The binder covers a patch of strands and loops on a beta/gamma crystallin from an unclassified Streptomyces. Aromatic side chains lie there beside a lysine and a pair of arginines, with serines and an asparagine adding hydrogen-bonding groups. The binder is an antibody Fv. All structures and binding outcomes here come from computed models of the complex, and none is measured.

Target sequence: MALLILNRLHCNETTDGPGADDIYIKVGNERVWGEQEFGDEQERNIGVSRLFGSKVRVAVWEGDDAPSLDDRIGAFWVHSSQVGDGEQAEALTGDGSHYDLYYTVVAE

Starting design: VH: QVQLQESGAGLVKPSETLSLTCGVAGGSMSNYFWSWIRQPPGKGLEWIGEILHDGKADYNPSLKSRVTISVDTSKSQFSLKLSSVTAADTAVYYCARSEPPDRLISRTSYWGQGTLVTVSS VL: DIQMTQSPSILSASVGDRVTITCRASQSIDRELAWYQQKPGKAPTLVIYDASTLQSGVPSRFSGTESGTEFTLTISSLQPDDFATYYCQQFLDYPETFGQGTKLEIK

Numbering runs sequentially along each chain and follows no antibody scheme. Binder residues are marked VH or VL, and residues without a chain label belong to the target. Each variant is made from the working design, the best so far, and compared with it.

VH R103->K, in CDR-H3, leaves predicted binding unchanged. The arginine rests against target W77 and H79, and its backbone hydrogen-bonds to that of W77. The lysine instead forms a salt bridge with target E90. One set of interactions seems to pay for the other, and the arginine stays.

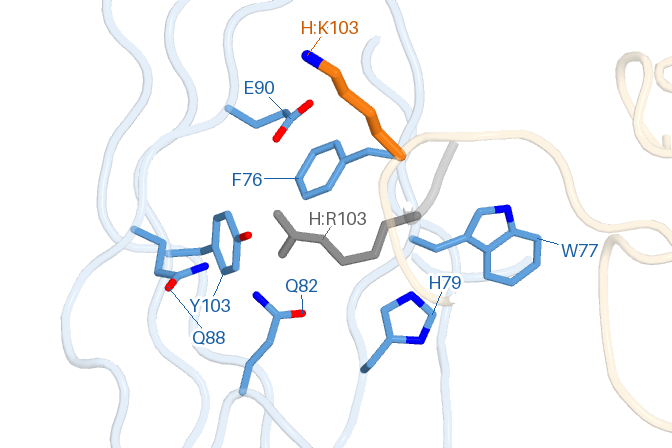
VH R103->K, with the old side chain in gray, the new one in orange, and target residues including W77, H79 and E90 in blue. These views use one predicted model apiece and draw its polar contacts as dashes; the text follows the consensus of the predictions, so the two can differ.

With VH D58->L, in CDR-H2, computed binding goes down. The aspartate sits against target G53 and hydrogen-bonds to both the backbone and the side chain of S54. Leucine has no polar group to do the same, which may account for the loss, although its position is too uncertain to describe its contacts. The aspartate is retained.

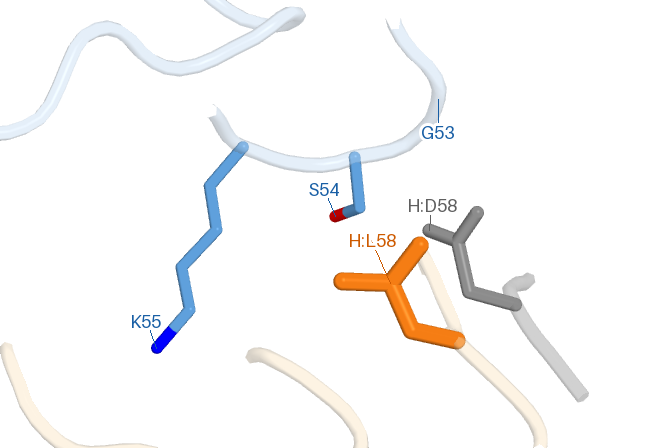
VH D58->L beside target G53, S54 and K55.

Predicted affinity increases with VH S106->L in CDR-H3. The serine's hydrogen bond to target W77 gives way to leucine packing against both W77 and K55. An indole ring and the methylene chain of a lysine offer nonpolar surface, which leucine probably covers better than a small hydroxyl side chain can. Hydrogen bonds also appear between VH D54 and the target S81 backbone, and between VL Y94 and K55. This variant becomes the working design.

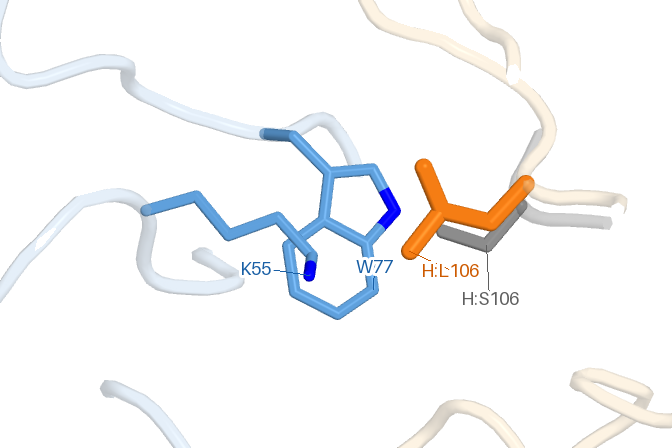
VH S106->L with target K55 and W77.

VH D54->E, in CDR-H2, ranks worse. Aspartate hydrogen-bonds to target S80 and to the backbone of S81, in a short helical stretch. Glutamate keeps the backbone bond and leans on S81 but loses the bond to S80. Elsewhere, VH R103 stops packing against W77 and VL Y94 loses its bond to S54, while the VL S28 backbone gains one to N29. Since the charge is the same, the extra length is the likely problem.

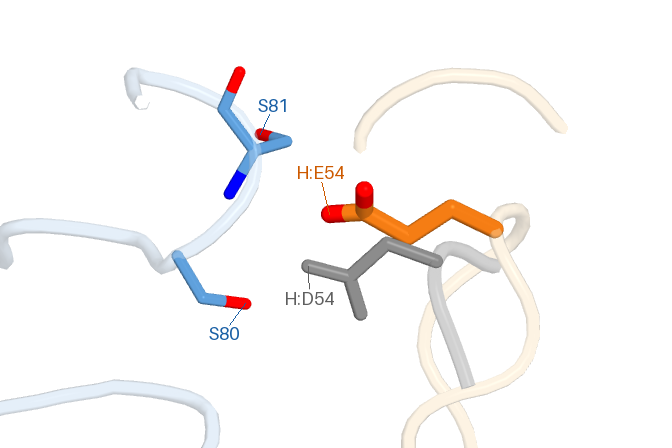
VH D54->E next to target S80 and S81.

At the same position, VH D54->L reduces predicted binding. The bonds to target S80 and S81 disappear, and leucine finds no lasting contact in their place. VH R103 and VL Y94 also lose hydrogen bonds, to the W77 backbone and S54 respectively, and new contacts from VH K56 and VL Q27 apparently do not compensate. Taken together, the two substitutions suggest that this helix suits a short hydrogen-bond acceptor, and VH D54 stays.

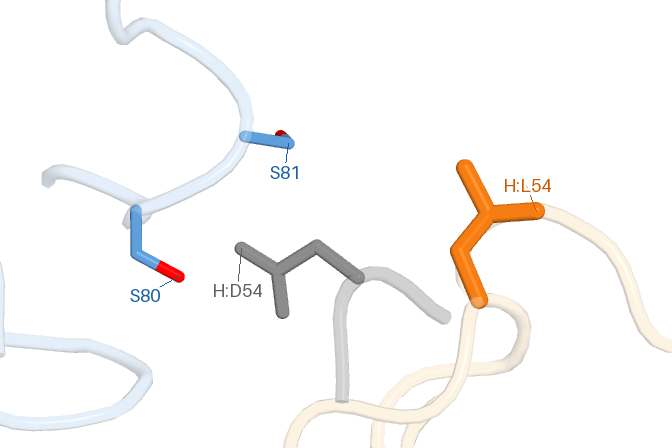
VH D54->L, shown with target S80 and S81.

VL Y94->E, in CDR-L3, makes no clear difference to computed binding. Tyrosine hydrogen-bonds to target S54 and K55 and lies along the lysine. Glutamate replaces these contacts with a salt bridge to K55, and VH E50 picks up a bond to S54. K55 already pairs with VH E50 and VL E96, so another carboxylate may only offset what the tyrosine provided. The mutation is not carried forward.

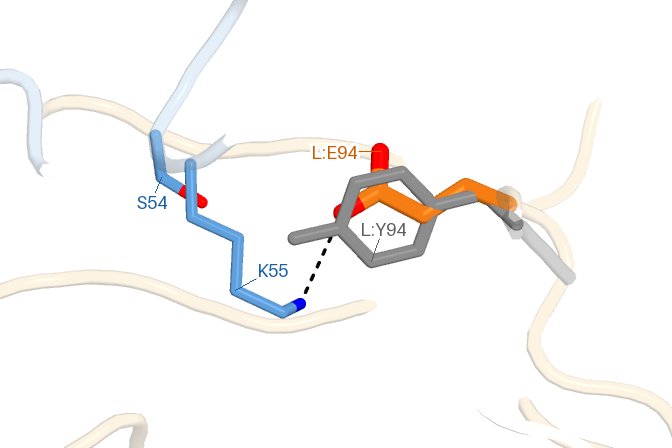
VL Y94->E near target S54 and K55.

For VH L104->R, in CDR-H3, predicted binding is improved. Leucine only grazes target A75, F76, W77 and E90. Arginine lies against F76 and E90, forms a salt bridge with E90 and hydrogen-bonds to the backbone of A91. Its shape seems well matched to the site, with a long stem for the aromatic ring and a charged tip for the polar groups beyond. The arginine joins VH L106 in the working design.

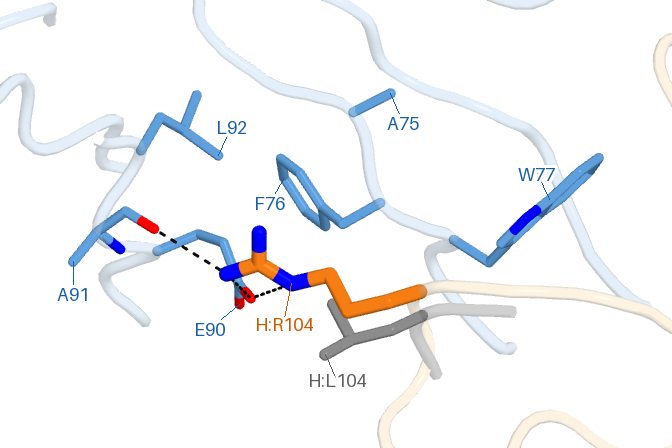
VH L104->R among target residues including F76, W77, E90 and A91.

VL L92->Q, in CDR-L3, is expected to hurt binding. Leucine is in contact with target N29 and R57. Glutamine hydrogen-bonds to both and to the G28 backbone, but keeps its packing only with N29. Polar groups must shed water to bond at an interface, so the new bonds may be worth less than the nonpolar contact with R57 that they replace. The leucine remains.

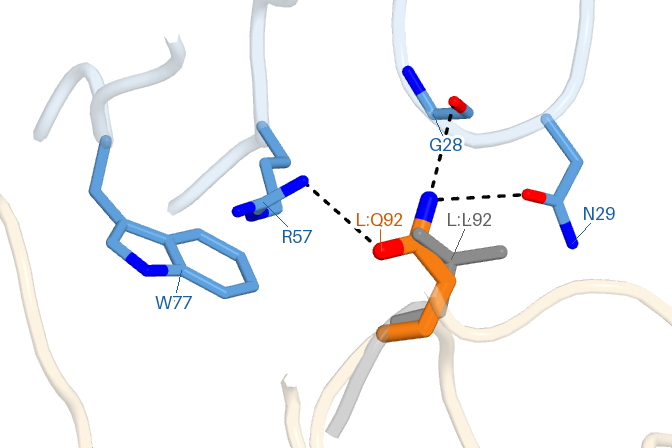
VL L92->Q with target G28, N29, R57 and W77.

VH F33->H, in CDR-H1, ranks about level with the working design. Both rings fit against target S54, K55 and H79. Histidine adds a hydrogen bond to S54, and VH D54 comes into contact with S81, without a net gain. The ring's packing appears to matter more than its polarity, and phenylalanine is kept.

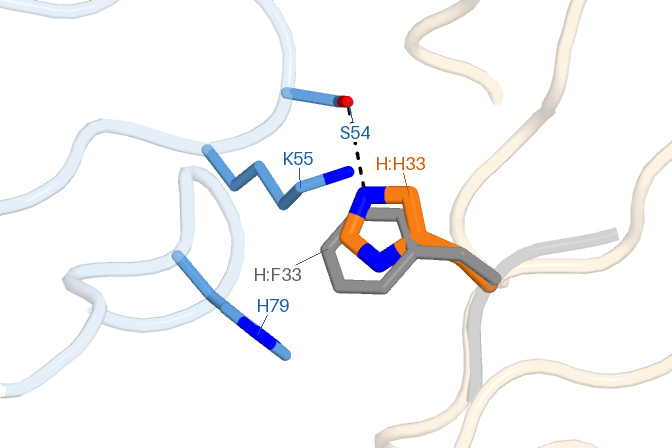
VH F33->H alongside target S54, K55 and H79.

Predicted affinity decreases with VH R104->Y. Tyrosine still lies against target F76 and E90, but a neutral hydrogen bond to E90 replaces the salt bridge, and the bond to the A91 backbone is gone. Because the packing partners are the same, the result points to arginine's charged tip as an important part of its contribution.

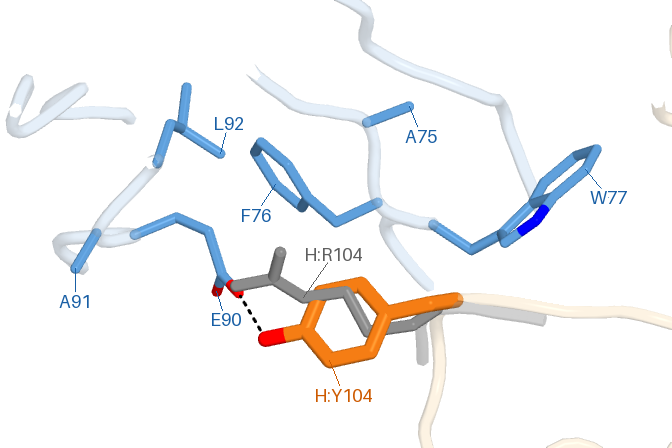
VH R104->Y with nearby target residues, including F76, E90 and A91.

With VH L106->K, computed binding goes down sharply. Like leucine, lysine reaches target K55 and W77, but it brings a positive charge close to that of K55. Other contacts give way too: VH L52 with S81, VH D58 with G53, and a hydrogen bond from VH R103 to the W77 backbone. A new salt bridge between VL D50 and R72 does not rescue the variant. Charge repulsion is the likely cause, and leucine stays.

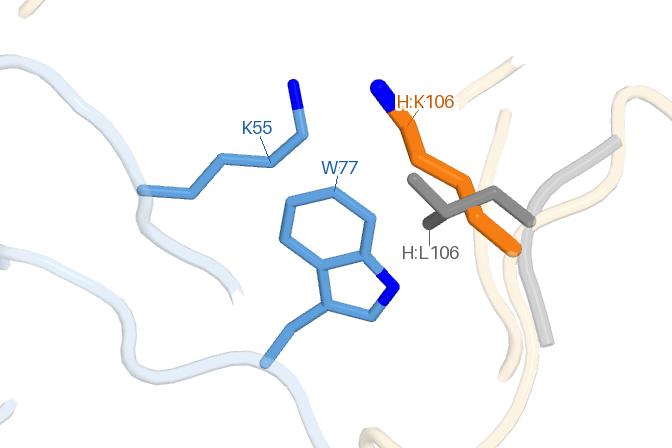
VH L106->K beside target K55 and W77.

VH R104->V ranks far worse than the working design. The short, branched valine makes only glancing contact with target A75, F76 and W77. The interactions with E90 and A91 vanish, and the neighboring VH R103 loses a hydrogen bond to the W77 backbone. Tyrosine preserves some reach and costs less, which suggests that both length and charge count here. The working design keeps VH R104.

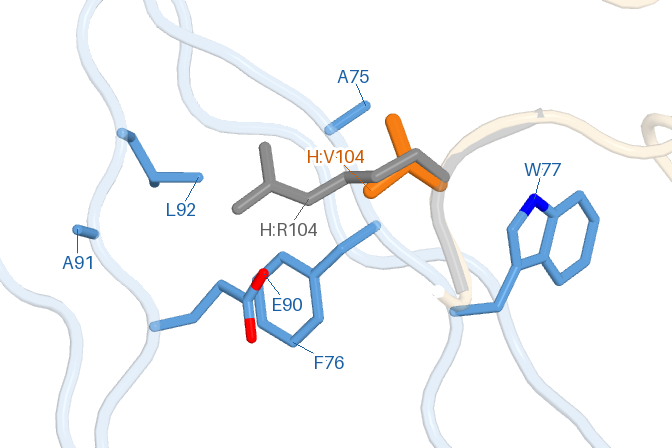
VH R104->V amid target residues including A75, F76, W77 and E90.

Predicted binding is unchanged by VH K56->V in CDR-H2. Lysine touches target S54 and S80. Valine keeps both contacts and adds G53, while VH D54 settles against S81. The lysine has no salt bridge to the target to lose, which may explain why a small nonpolar residue does as well. The mutation is not adopted.

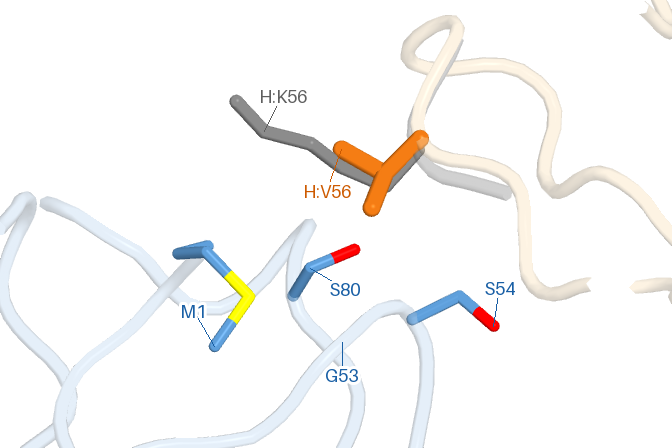
VH K56->V with target M1, G53, S54 and S80.

VL F91->I, in CDR-L3, is expected neither to help nor to hurt. Either side chain only brushes target W77. Around it, VH E50, VH K56 and VL Q27 gain contacts, while VL D30 and VL Y94 lose packing against R57 and K55 respectively. These shifts seem to cancel, and the phenylalanine stays.

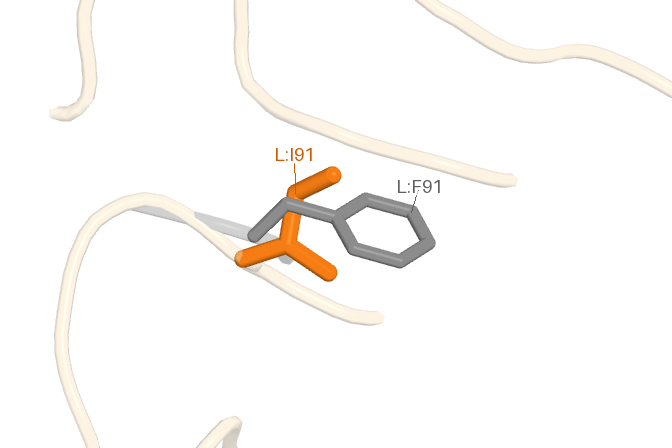
VL F91->I, with no target residue near enough to be drawn.

Computed binding goes up with VH P100->I in CDR-H3. Proline has no consistent contact with the target, whereas isoleucine rests on K55 and W77, the same residues that VH L106 covers. VH L52 also gains contact with S80, and VH K56 with M1. Fuller burial of the lysine and tryptophan is a plausible reason, though removing proline may also let the loop adjust. The isoleucine enters the working design.

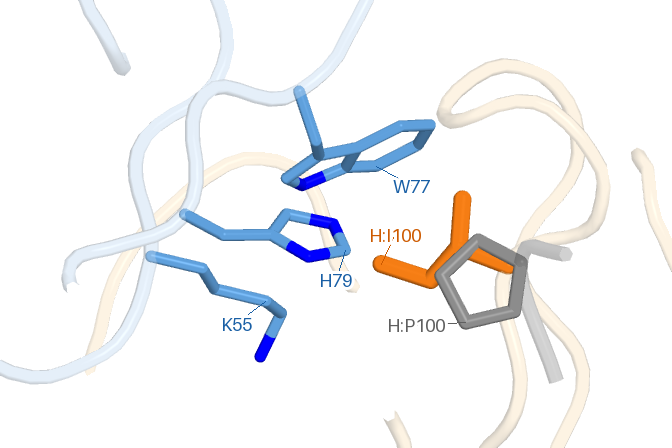
VH P100->I near target K55, W77 and H79.

VH I105->L, also in CDR-H3, leaves predicted affinity about where it is. Neither isomer holds a stable contact with the target, although the residues on either side do. A conservative exchange here probably has little to alter at the interface, and isoleucine is retained.

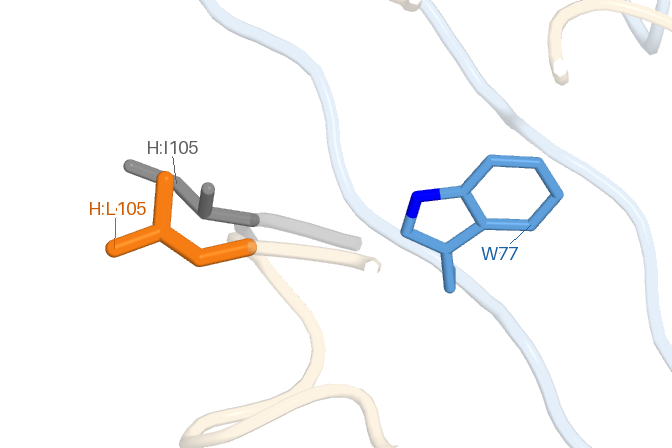
VH I105->L, shown with target W77.

VH L52->S, in CDR-H2, ranks about the same as the working design. Leucine lies against target S80 and S81, while serine hydrogen-bonds to S80. This polar part of the site seems to accept either kind of contact, and the leucine remains.

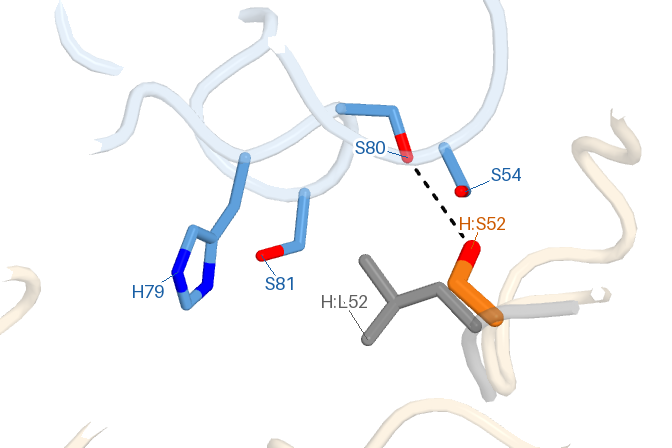
VH L52->S beside target S54, H79, S80 and S81.

The best design overall carries VH P100->I/L104->R/S106->L, all in CDR-H3, with VL unchanged. It ranks far better than the starting design in predicted binding, and its interface is modelled with confidence.

Final design: VH: QVQLQESGAGLVKPSETLSLTCGVAGGSMSNYFWSWIRQPPGKGLEWIGEILHDGKADYNPSLKSRVTISVDTSKSQFSLKLSSVTAADTAVYYCARSEIPDRRILRTSYWGQGTLVTVSS VL: DIQMTQSPSILSASVGDRVTITCRASQSIDRELAWYQQKPGKAPTLVIYDASTLQSGVPSRFSGTESGTEFTLTISSLQPDDFATYYCQQFLDYPETFGQGTKLEIK

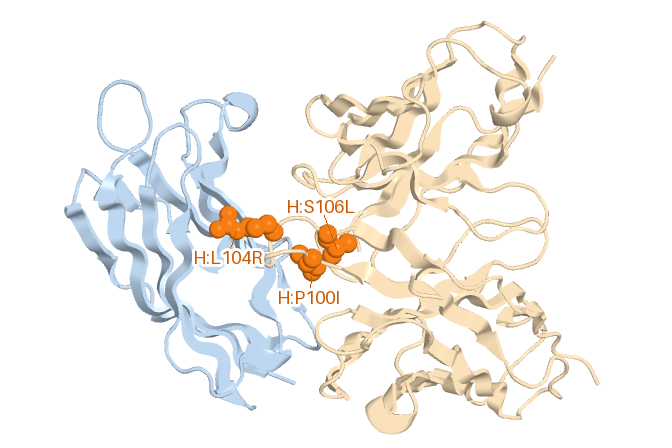
The whole final complex, with the target in pale blue, the binder in pale orange, and the side chains of VH P100->I/L104->R/S106->L as orange spheres.

The predictions favor a binder that covers target K55 and W77 with aliphatic side chains, here isoleucine at VH 100 and leucine at VH 106, while VH E50 and VL E96 pair with the lysine's charge. They also favor a long, positive side chain at VH 104, where arginine spans F76, E90 and the A91 backbone. In the final model VH R103 pairs with E90 as well and holds the backbone of W77. On the light-chain side, VL D30 and VL E32 form salt bridges with R57, and VL D30 also with R72, though no variant tests these positions.

Around this center, the models prefer aspartate at VH 54 for the helix at S80 and S81, aspartate at VH 58 for the loop at G53 and S54, and leucine at VL 92 against N29 and R57. There is more freedom at VH 33, 52, 56, 103 and 105 and at VL 91 and 94, where the one substitution tried at each leaves predicted binding about the same.

The largest predicted penalties come from lysine at VH 106, next to target K55, and from valine at VH 104, which falls short of E90. The predictions also advise against tyrosine in place of the VH 104 arginine, leucine in place of either CDR-H2 aspartate, a longer acid at VH 54, and trading the packing of VL L92 for the hydrogen bonds of glutamine.